# Side-chain replacements in a nanobody designed against a flavin reductase domain protein

The surface covered by the nanobody combined helices, strands and loops, with small and aliphatic residues lying among charged ones. It belonged to an FMN-binding flavin reductase domain protein from Bacillota.

Target sequence: MKELHIAQVSEKIINELPDGALLTVESNGKLNTMAIGWATLGRVWNKPILTVMVRFSRFTHDVIKNADSFTVSFSTEGKLKEIIAKCGSKSGRDIDKFKEYNLTPEYVEGIESPYIAEGDLHLVCKMVYKNTMEPELLSDEIKDRWYKDNDYHTIYYGEVVKVLKNE

Starting nanobody (VHH): QWQLVESGGGLVQAGGSLRLSCTASGFLVSKFIMGWYRQTAGNEREWVAFIFAFGETSYADSVKGRFTISRDNAKNTVYLQMNSLKPEDTAVYYCAAGAPGEDNNSWGQGTPVTVSS

The predicted pose of the binder on its target:
């Protein structure tokens, strides 16, 4: 596992999001992973910041709300792509995704949330802020397309503290 | 809004071939994971193939080497070329568009395929 600077991989991360990634969170003895395809990467508070979004209805919502960390694992070289594409059809409430998909959690010192070893690029994040959507602030187009069922997101802001690449 | 329309299903003898088409409206097929699933009566939908946003493909073991997924971005259409068909390939075939992290795939109505022995 090789450590990289975020600037070396930022274009690849943004381009990979349409094919998805795994958001992994561990807090208070609960561990879950879920597929995501919506995220932002930028610079806020003079830190490299990854934002991720979790809907109210997801099991991860319950795990992440008090978490101090999260990770995002990408399959830039294809090994995990099929699992990511399938992973969104089942809830962590209903199956143990780690056993079902043979996923291996790996830990970074001082960070509670593991990354998924079967991925090939990992963003390890410390939680720094969160903000729940206020529905009245959404444009009508976005609300009508993505939130007709009132299943809004909370947006989580993580400082990217490590970027790890599988070799 | 988003619509997927499958075509190309029908009756074919074992060993034969069919090409299924799925034309999308309301979104670009190149921006999403596009897939084919199939379903027999009384069973859950079974995944068959994916084509990813960057063009990589993946197949269920039961169809590898016989089926090919492809897309034509200019026609906004995804294809499933099915060769060396077997009676166990008999199913209703569905096209799907997925966004990672969303469990609300957009589905077509399905196109039935019958493979006679």
């Amino acid at each position: 596992m090789k450590e990289l600077h975020i600037a070396q991989v930022s274009e690849k991360i943004i381009n990979e999001l349409p094919d998805g990634a795994l958001l992994t969170v561990e807090s208070n003895g609960k561990l879950n992973t879920m597929a995501i395809g919506w995220a932002t990467l930028g610079r806020v508070w003079n830190k490299p910041i990854l934002t991720v979004m979790v809907r109210f209805s997801r099991f991860t919502h319950d795990v992440i709300k008090n978490a101090d960390s999260f990770t995002v694992s990408f399959s830039t070289e294809g090994k995990l792509k099929e699992i990511i594409a399938k992973c969104g059809s089942k809830s962590g409430r209903d199956i143990d995704k780690f056993k079902e998909y043979n996923l291996t959690p790996e830990y970074v010192e001082g960070i509670e949330s593991p990354y998924i070893a079967e991925g090939d690029l990992h963003l390890v994040c410390k939680m720094v802020y969160k903000n729940t959507m206020e529905p009245e602030l959404l444009s009508d187009e976005i609300k009508d397309r993505w939130y007709k069922d009132n299943d809004y997101h909370t947006i989580y802001y993580g400082e990217v503290v490590k970027v790890l690449k599988n070799e | 809004q988003w619509q997927l329309v499958e075509s190309g299903g029908g009756l074919v003898q074992a060993g034969g071939s069919l090409r299924l088409s799925c034309t999308a409206s309301g979104f670009l097929v190149s921006k999403f994971i596009m897939g084919w699933y199939r379903q027999t009566a009384g069973n859950e939908r079974e995944w068959v193939a994916f084509i990813f946003a960057f063009g990589e493909t993946s197949y269920a073991d039961s169809v590898k080497g016989r089926f090919t997924i492809s897309r034509d971005n200019a026609k906004n259409t995804v294809y499933l070329q099915m060769n060396s068909l077997k009676p166990e390939d008999t199913a209703v075939y569905y096209c799907a568009a997925g966004a990672p992290g969303e469990d609300n795939n957009s589905w077509g109505q399905g196109t039935p395929v019958t493979v006679s022995s």

Residues are numbered sequentially along each chain, without an antibody numbering scheme. All structures and outcomes described here were model predictions, and none was tested by experiment.

In the starting complex, the binder's I33 (CDR1) and F52 (CDR2) both lay against target D19 and A85, while its W47 and F50 covered the target helix bearing E82 and K86. CDR3 reached target G37, R55 and R58. Each mutant was made from, and compared with, the best design up to that point, termed the parent sequence.

## 1. I33N

The CDR1 replacement I33N was predicted to underperform the parent sequence by a wide margin. Isoleucine had rested against target D19 and A85, whereas the mutant could not be placed reliably on the target. Asparagine is similar in size but polar, which suggested that this position needed a nonpolar surface.

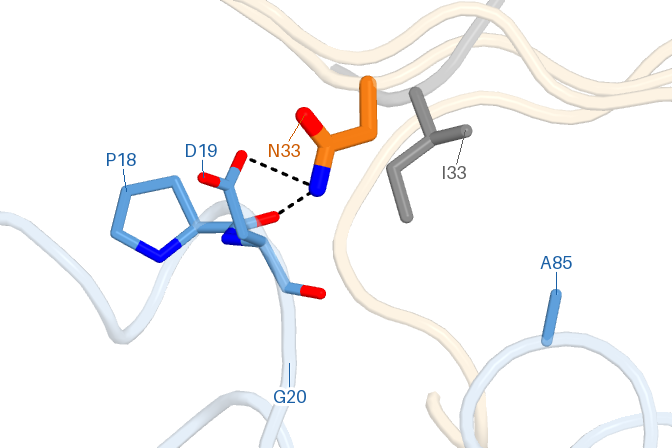
The I33N replacement, with the old side chain in gray, the new one in orange, and target P18, D19, G20 and A85 in blue. Throughout, dashed lines are the polar contacts of just the one model drawn; a bond that most other predictions lack is treated as absent in the text.

## 2. F54R

For F54R, in CDR2, the likely result was better binding. Phenylalanine had contacted target N15. Arginine kept that contact, added packing and a salt bridge with target E16, and hydrogen-bonded through its backbone to target D19. A long, positive side chain probably suited this acidic patch better than an aromatic ring. F54R was carried forward.

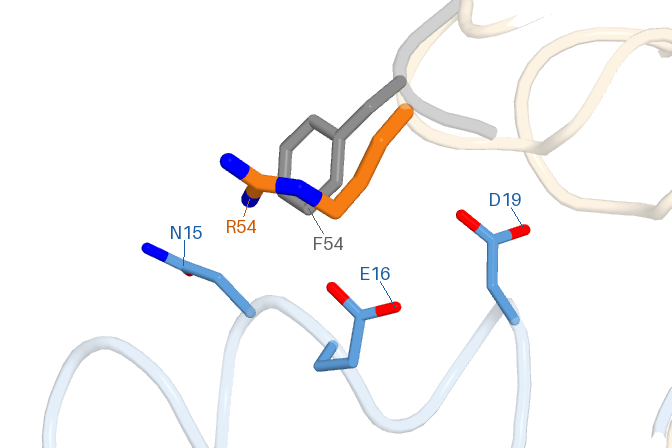
F54R beside target N15, E16 and D19.

## 3. I33K and E102V

According to the prediction, I33K with E102V made the binder far worse at holding the target. The pair put a charge where I33 had met target D19 and A85, and removed the CDR3 carboxylate that had paired with target R55. No dependable binding geometry emerged, and the effects of the two replacements could not be separated.

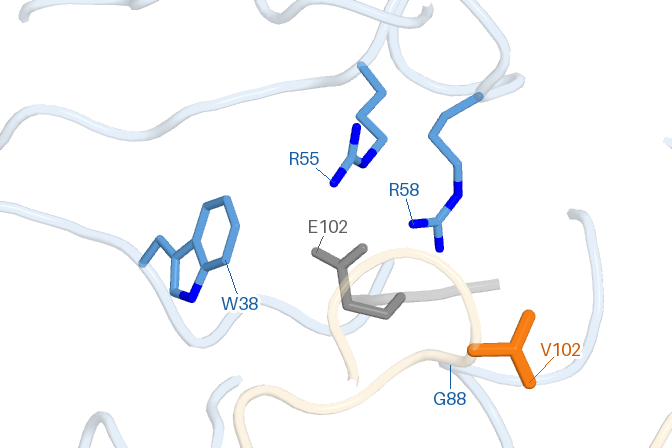
E102V with target W38, R55, R58 and G88.

## 4. F52E

In the model, F52E appeared to compromise binding severely. The CDR2 ring had lain across target D19, K81 and A85, but the mutant's position on the target was uncertain. Although glutamate could in principle pair with target K81, lost aromatic packing and the nearby acidic D19 probably outweighed any attraction.

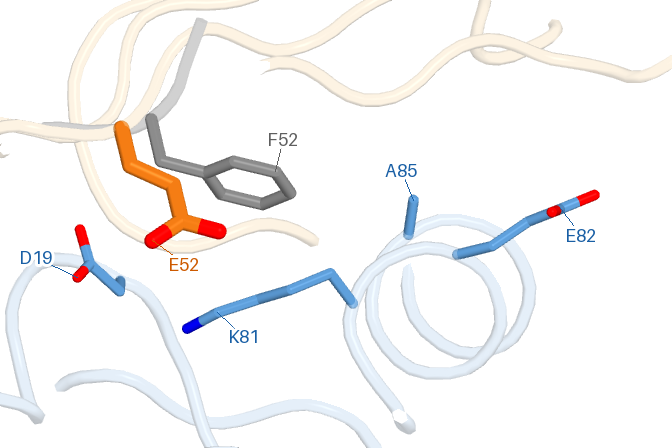
F52E among target D19, K81, E82 and A85.

## 5. I33L and F52E

With I33L and F52E, the nanobody likely ranked far below the parent sequence as a binder. Both positions lost target A85, and E52 brought its negative charge close to target D19. The binder shifted, leaving its D61 near target E82, another pairing of like charges. Because F52E alone had already been very damaging, little could be inferred about leucine at position 33.

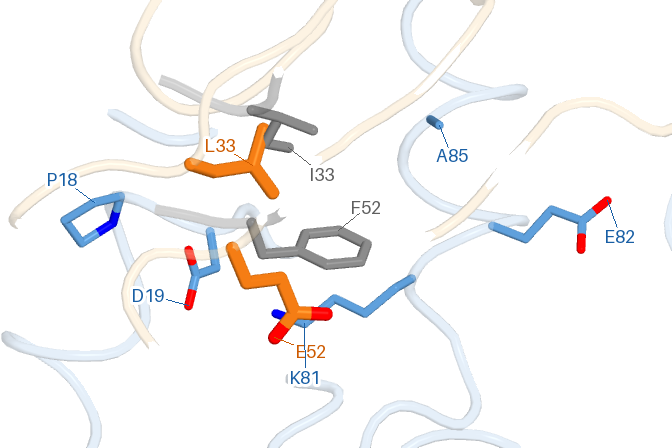
I33L and F52E with target P18, D19, K81, E82 and A85.

## 6. F52V

F52V was expected to weaken binding greatly. Valine still touched target D19 and K81 but no longer reached A85. The binder again shifted, and its I33 and F50 lost contact with target A85 and K86, respectively. Since an uncharged replacement also fared badly, the size and flat face of phenylalanine seemed to matter in their own right.

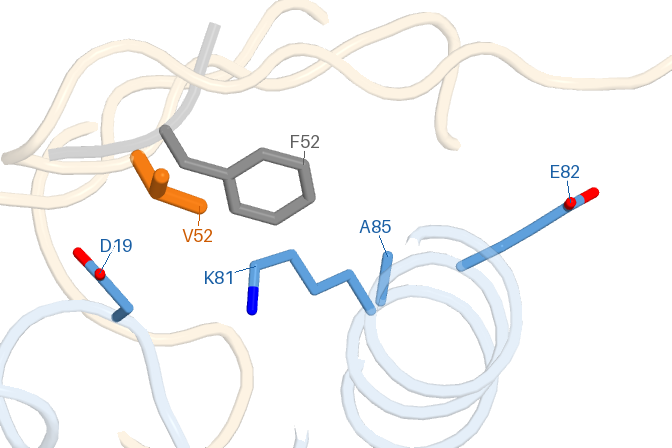
F52V beside target D19, K81, E82 and A85.

## 7. S58I

The CDR2 replacement S58I was predicted roughly to match the parent sequence. Serine had hydrogen-bonded to target E82; isoleucine gave up the bond but stayed in contact, while some packing was gained and lost elsewhere. The hydrogen bond therefore seemed dispensable, although serine was retained.

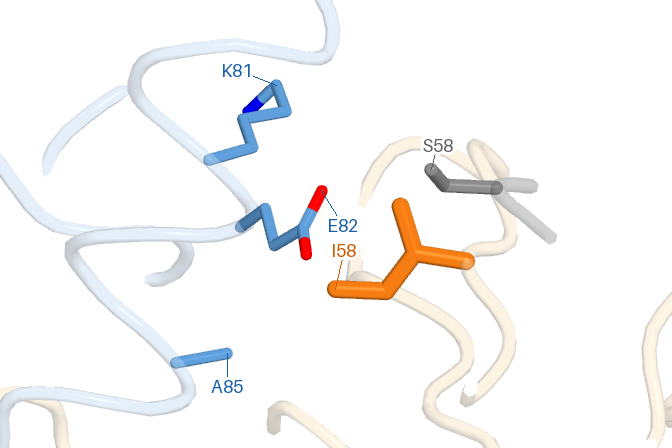
S58I next to target K81, E82 and A85.

## 8. A53T and G98I

For A53T together with G98I, the likely outcome was better binding. In CDR2, threonine preserved alanine's contact with target P18 and its backbone hydrogen bond to target D19, then added packing and a side-chain hydrogen bond to that aspartate. In CDR3, isoleucine grazed target A85, where glycine had made no lasting contact. Binder R54 lost some contacts. The new hydroxyl offered a plausible explanation, but neither replacement was examined alone. Both were carried forward.

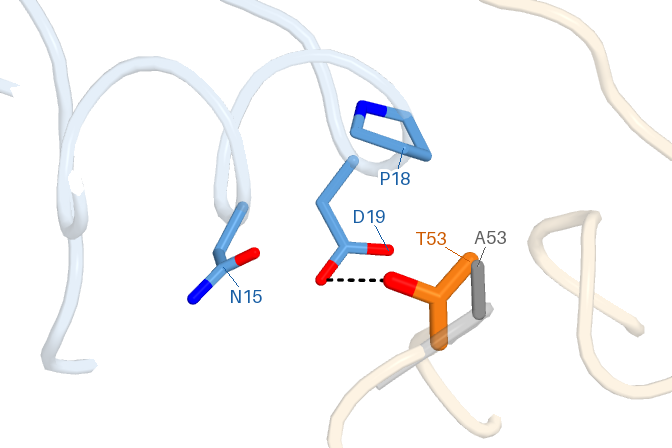
A53T with target N15, P18 and D19.

## 9. E56G

According to the prediction, E56G left the binder no better or worse at holding the target. The CDR2 glutamate had leaned on target K81 while also lying near the like charge of target D19. Glycine made no persistent contact, so a favorable and an unfavorable interaction may have disappeared together. The parent sequence was kept.

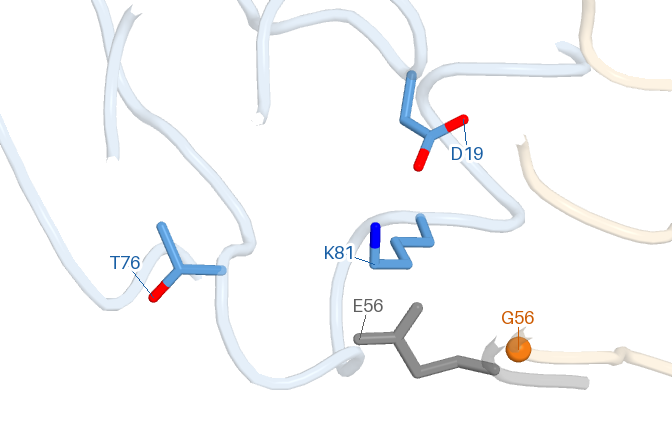
E56G near target D19, T76 and K81.

## 10. E56S

In the model, E56S appeared to be neutral. Serine only brushed target K81 and removed the negative charge near target D19. Taken with the glycine mutant, this suggested that position 56 contributed little overall, and glutamate remained in place.

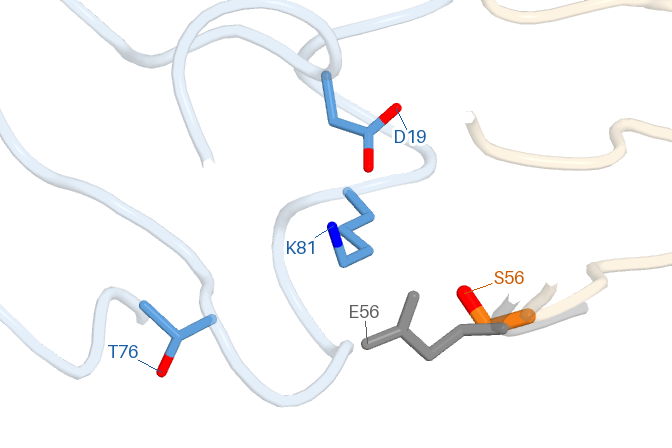
E56S near target D19, T76 and K81.

## 11. F50K and G101K

With F50K and G101K, predicted binding fell far below that of the parent sequence. In CDR2, K50 kept target A85 but lost K86, and binder W47 lost its contacts with the same helix. In CDR3, K101 exchanged a backbone hydrogen bond to target R58 for a position near the positive charges of target R58 and K97. Poorer packing and charge repulsion could both have contributed.

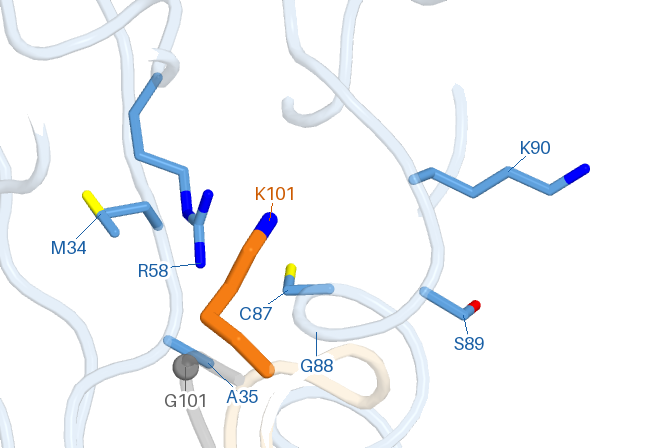
G101K among target residues including A35, R58 and G88.

## 12. P100L

P100L, in CDR3, was expected to improve binding. Proline had lain against target P18, D19 and G20, with a backbone hydrogen bond to target G37. Leucine instead settled against target G20, A35, I36 and I84. Around it, binder G101 and E102 gained hydrogen bonds to the target backbone at A35 and G37, and binder I98 packed against target A85.

A better fit to this nonpolar patch, together with the neighboring bonds, apparently outweighed the loss of the salt bridge between binder E102 and target R55. P100L was carried forward.

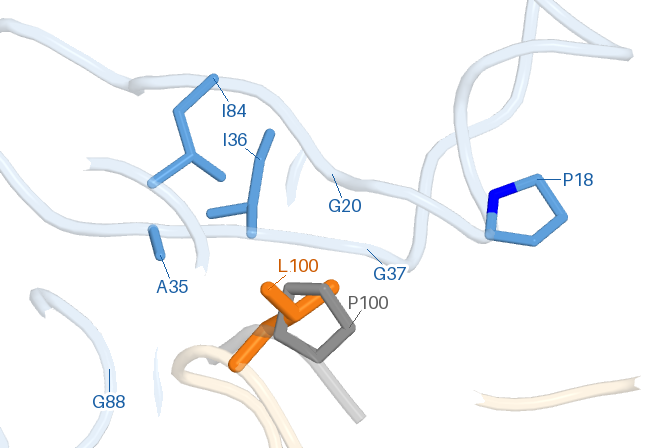
P100L among target residues including G20, A35, I36 and I84.

## 13. N105I

The CDR3 replacement N105I was predicted to underperform the parent sequence. Isoleucine made fuller contact with target S89, which asparagine had only skimmed. However, binder I98 lost target A85, L100 lost target A35, and E102 lost its bond to target G37. Other contacts formed, but the rearranged loop seemed to fit less well.

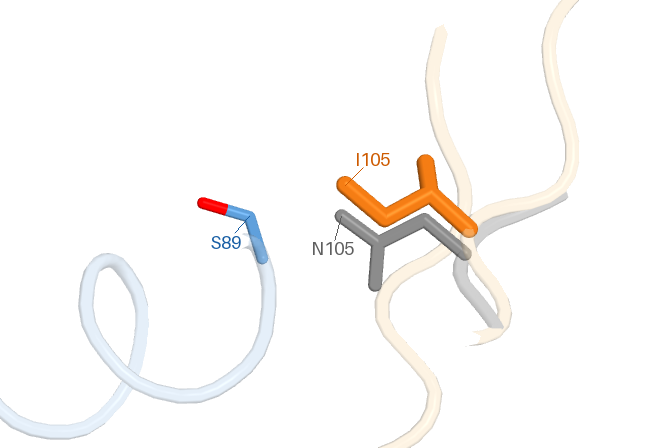
N105I beside target S89.

## 14. S58Y and G101W

In the model, S58Y with G101W appeared to compromise binding severely. Tyrosine traded the hydrogen bond to target E82 for one to the backbone of target G78 and contact with K81. Tryptophan lay against target G37 and W38, but the backbone bond to target A35 disappeared, as did binder E102's bonds to target G37 and W38. The bulky ring may have displaced its neighbor, although a cost from tyrosine could not be excluded.

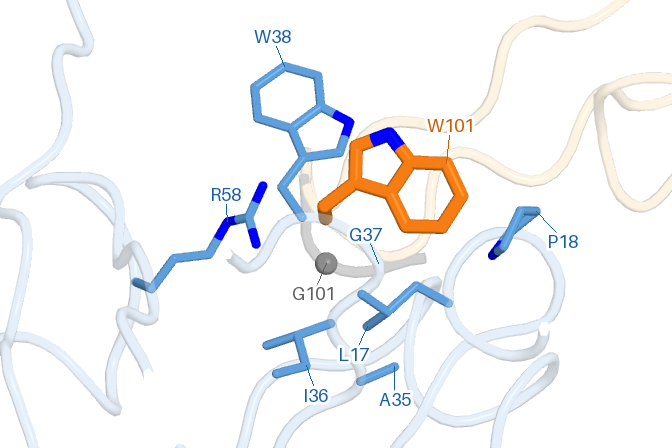
G101W with target residues including A35, G37, W38 and R58.

## 15. R54L and L100I

According to the prediction, R54L with L100I made the binder much worse at holding the target. L54 could not form the salt bridge to target E16 and scarcely reached D19. I100 kept leucine's partners and added target G37 and A85, yet binder I33 and I98 lost target A85, and G101 lost its bond to target A35. The missing charge, the altered branching or both may have been responsible.

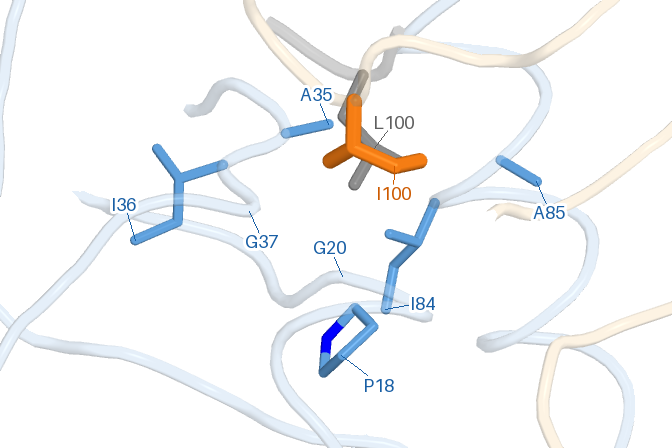
L100I among target residues including A35, I36, G37, I84 and A85.

## 16. G101I

G101I was expected to weaken binding. Isoleucine touched target W38 and R55 but forfeited glycine's backbone hydrogen bonds to target A35 and R58, while binder L100 lost target A35 and I84. Having no side chain probably let glycine bring the loop close to the target, a reading consistent with the double mutants carrying lysine or tryptophan here.

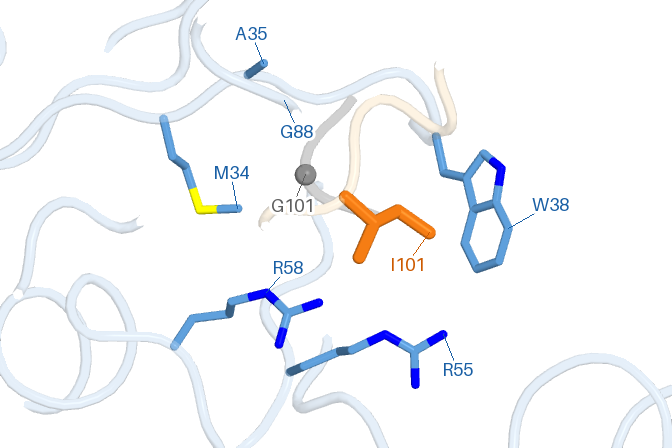
G101I with target residues including A35, W38, R55 and R58.

## 17. L100P and E102V

With L100P and E102V, the nanobody likely ranked below the parent sequence as a binder. Proline recovered its backbone bond to target G37 but lost A35 and I36. Valine touched target W38 and W146 without replacing glutamate's hydrogen bonds to target G37, W38, R55 and H153. Since proline had already ranked below leucine, the separate cost of E102V remained unknown.

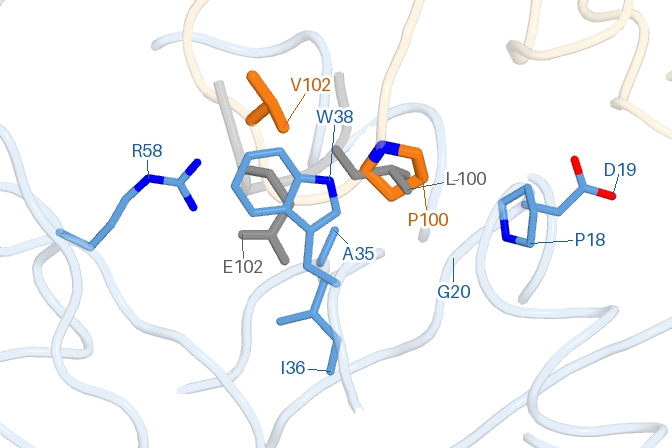
L100P and E102V with target residues including G20, A35, I36 and W38.

## 18. L100V and D103S

L100V combined with D103S was expected to weaken binding. The shorter valine kept target G20 and I36 and gained a backbone bond to G37, but no longer reached A35 or I84. Serine lost aspartate's salt bridge to target R145 and contact with W146, only glancing against target R58 and S89. Either loss could have explained the decline.

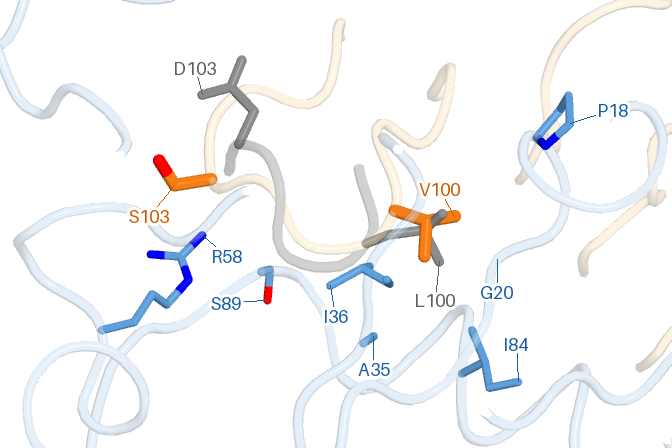
L100V and D103S with target residues including G20, I36, R58, I84 and S89.

## The resulting design and the preferences of the target

The best design overall was mutant 12, which carried A53T, F54R, G98I and P100L. Its predicted binding was far better than that of the starting nanobody, and its interface was modelled with confidence.

Final sequence: QWQLVESGGGLVQAGGSLRLSCTASGFLVSKFIMGWYRQTAGNEREWVAFIFTRGETSYADSVKGRFTISRDNAKNTVYLQMNSLKPEDTAVYYCAAIALGEDNNSWGQGTPVTVSS

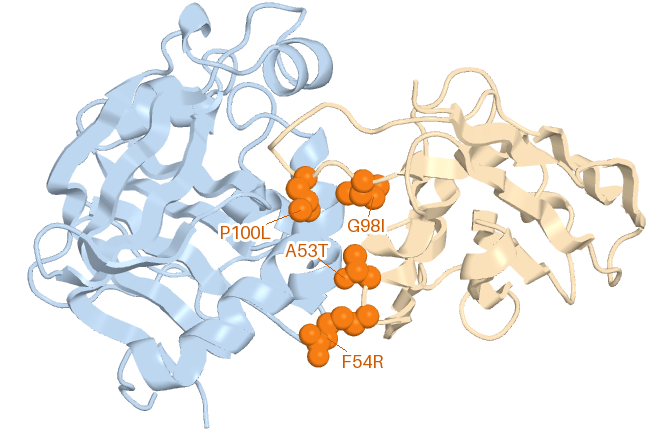
The whole final complex, with the target in pale blue, the binder in pale orange, and side chains that differ from the start as orange spheres.

The predictions favored a nonpolar center, with binder I33 and aromatic F52 against target D19 and A85, and leucine at position 100 against target G20, A35, I36 and I84. Binder W47, F50 and I98 extended this packing, although their individual contributions were not isolated.

Around that center, the favored design had complementary polar groups. Binder R54 paired with target E16, T53 hydrogen-bonded to target D19, E102 to the target backbone at G37 and W38, and D103 paired with target R145. Of these, only R54 was supported by a single replacement. Glycine was preferred at position 101, where the backbone made the bonds, whereas positions 56 and 58 tolerated the single replacements tried.

The predictions argued against polar or charged residues at binder position 33, smaller or acidic ones at 52, bulky ones at 101, and isoleucine at 105. Above all, they disfavored new local contacts that came at the expense of the surrounding packing and the backbone hydrogen bonds between CDR3 and the target.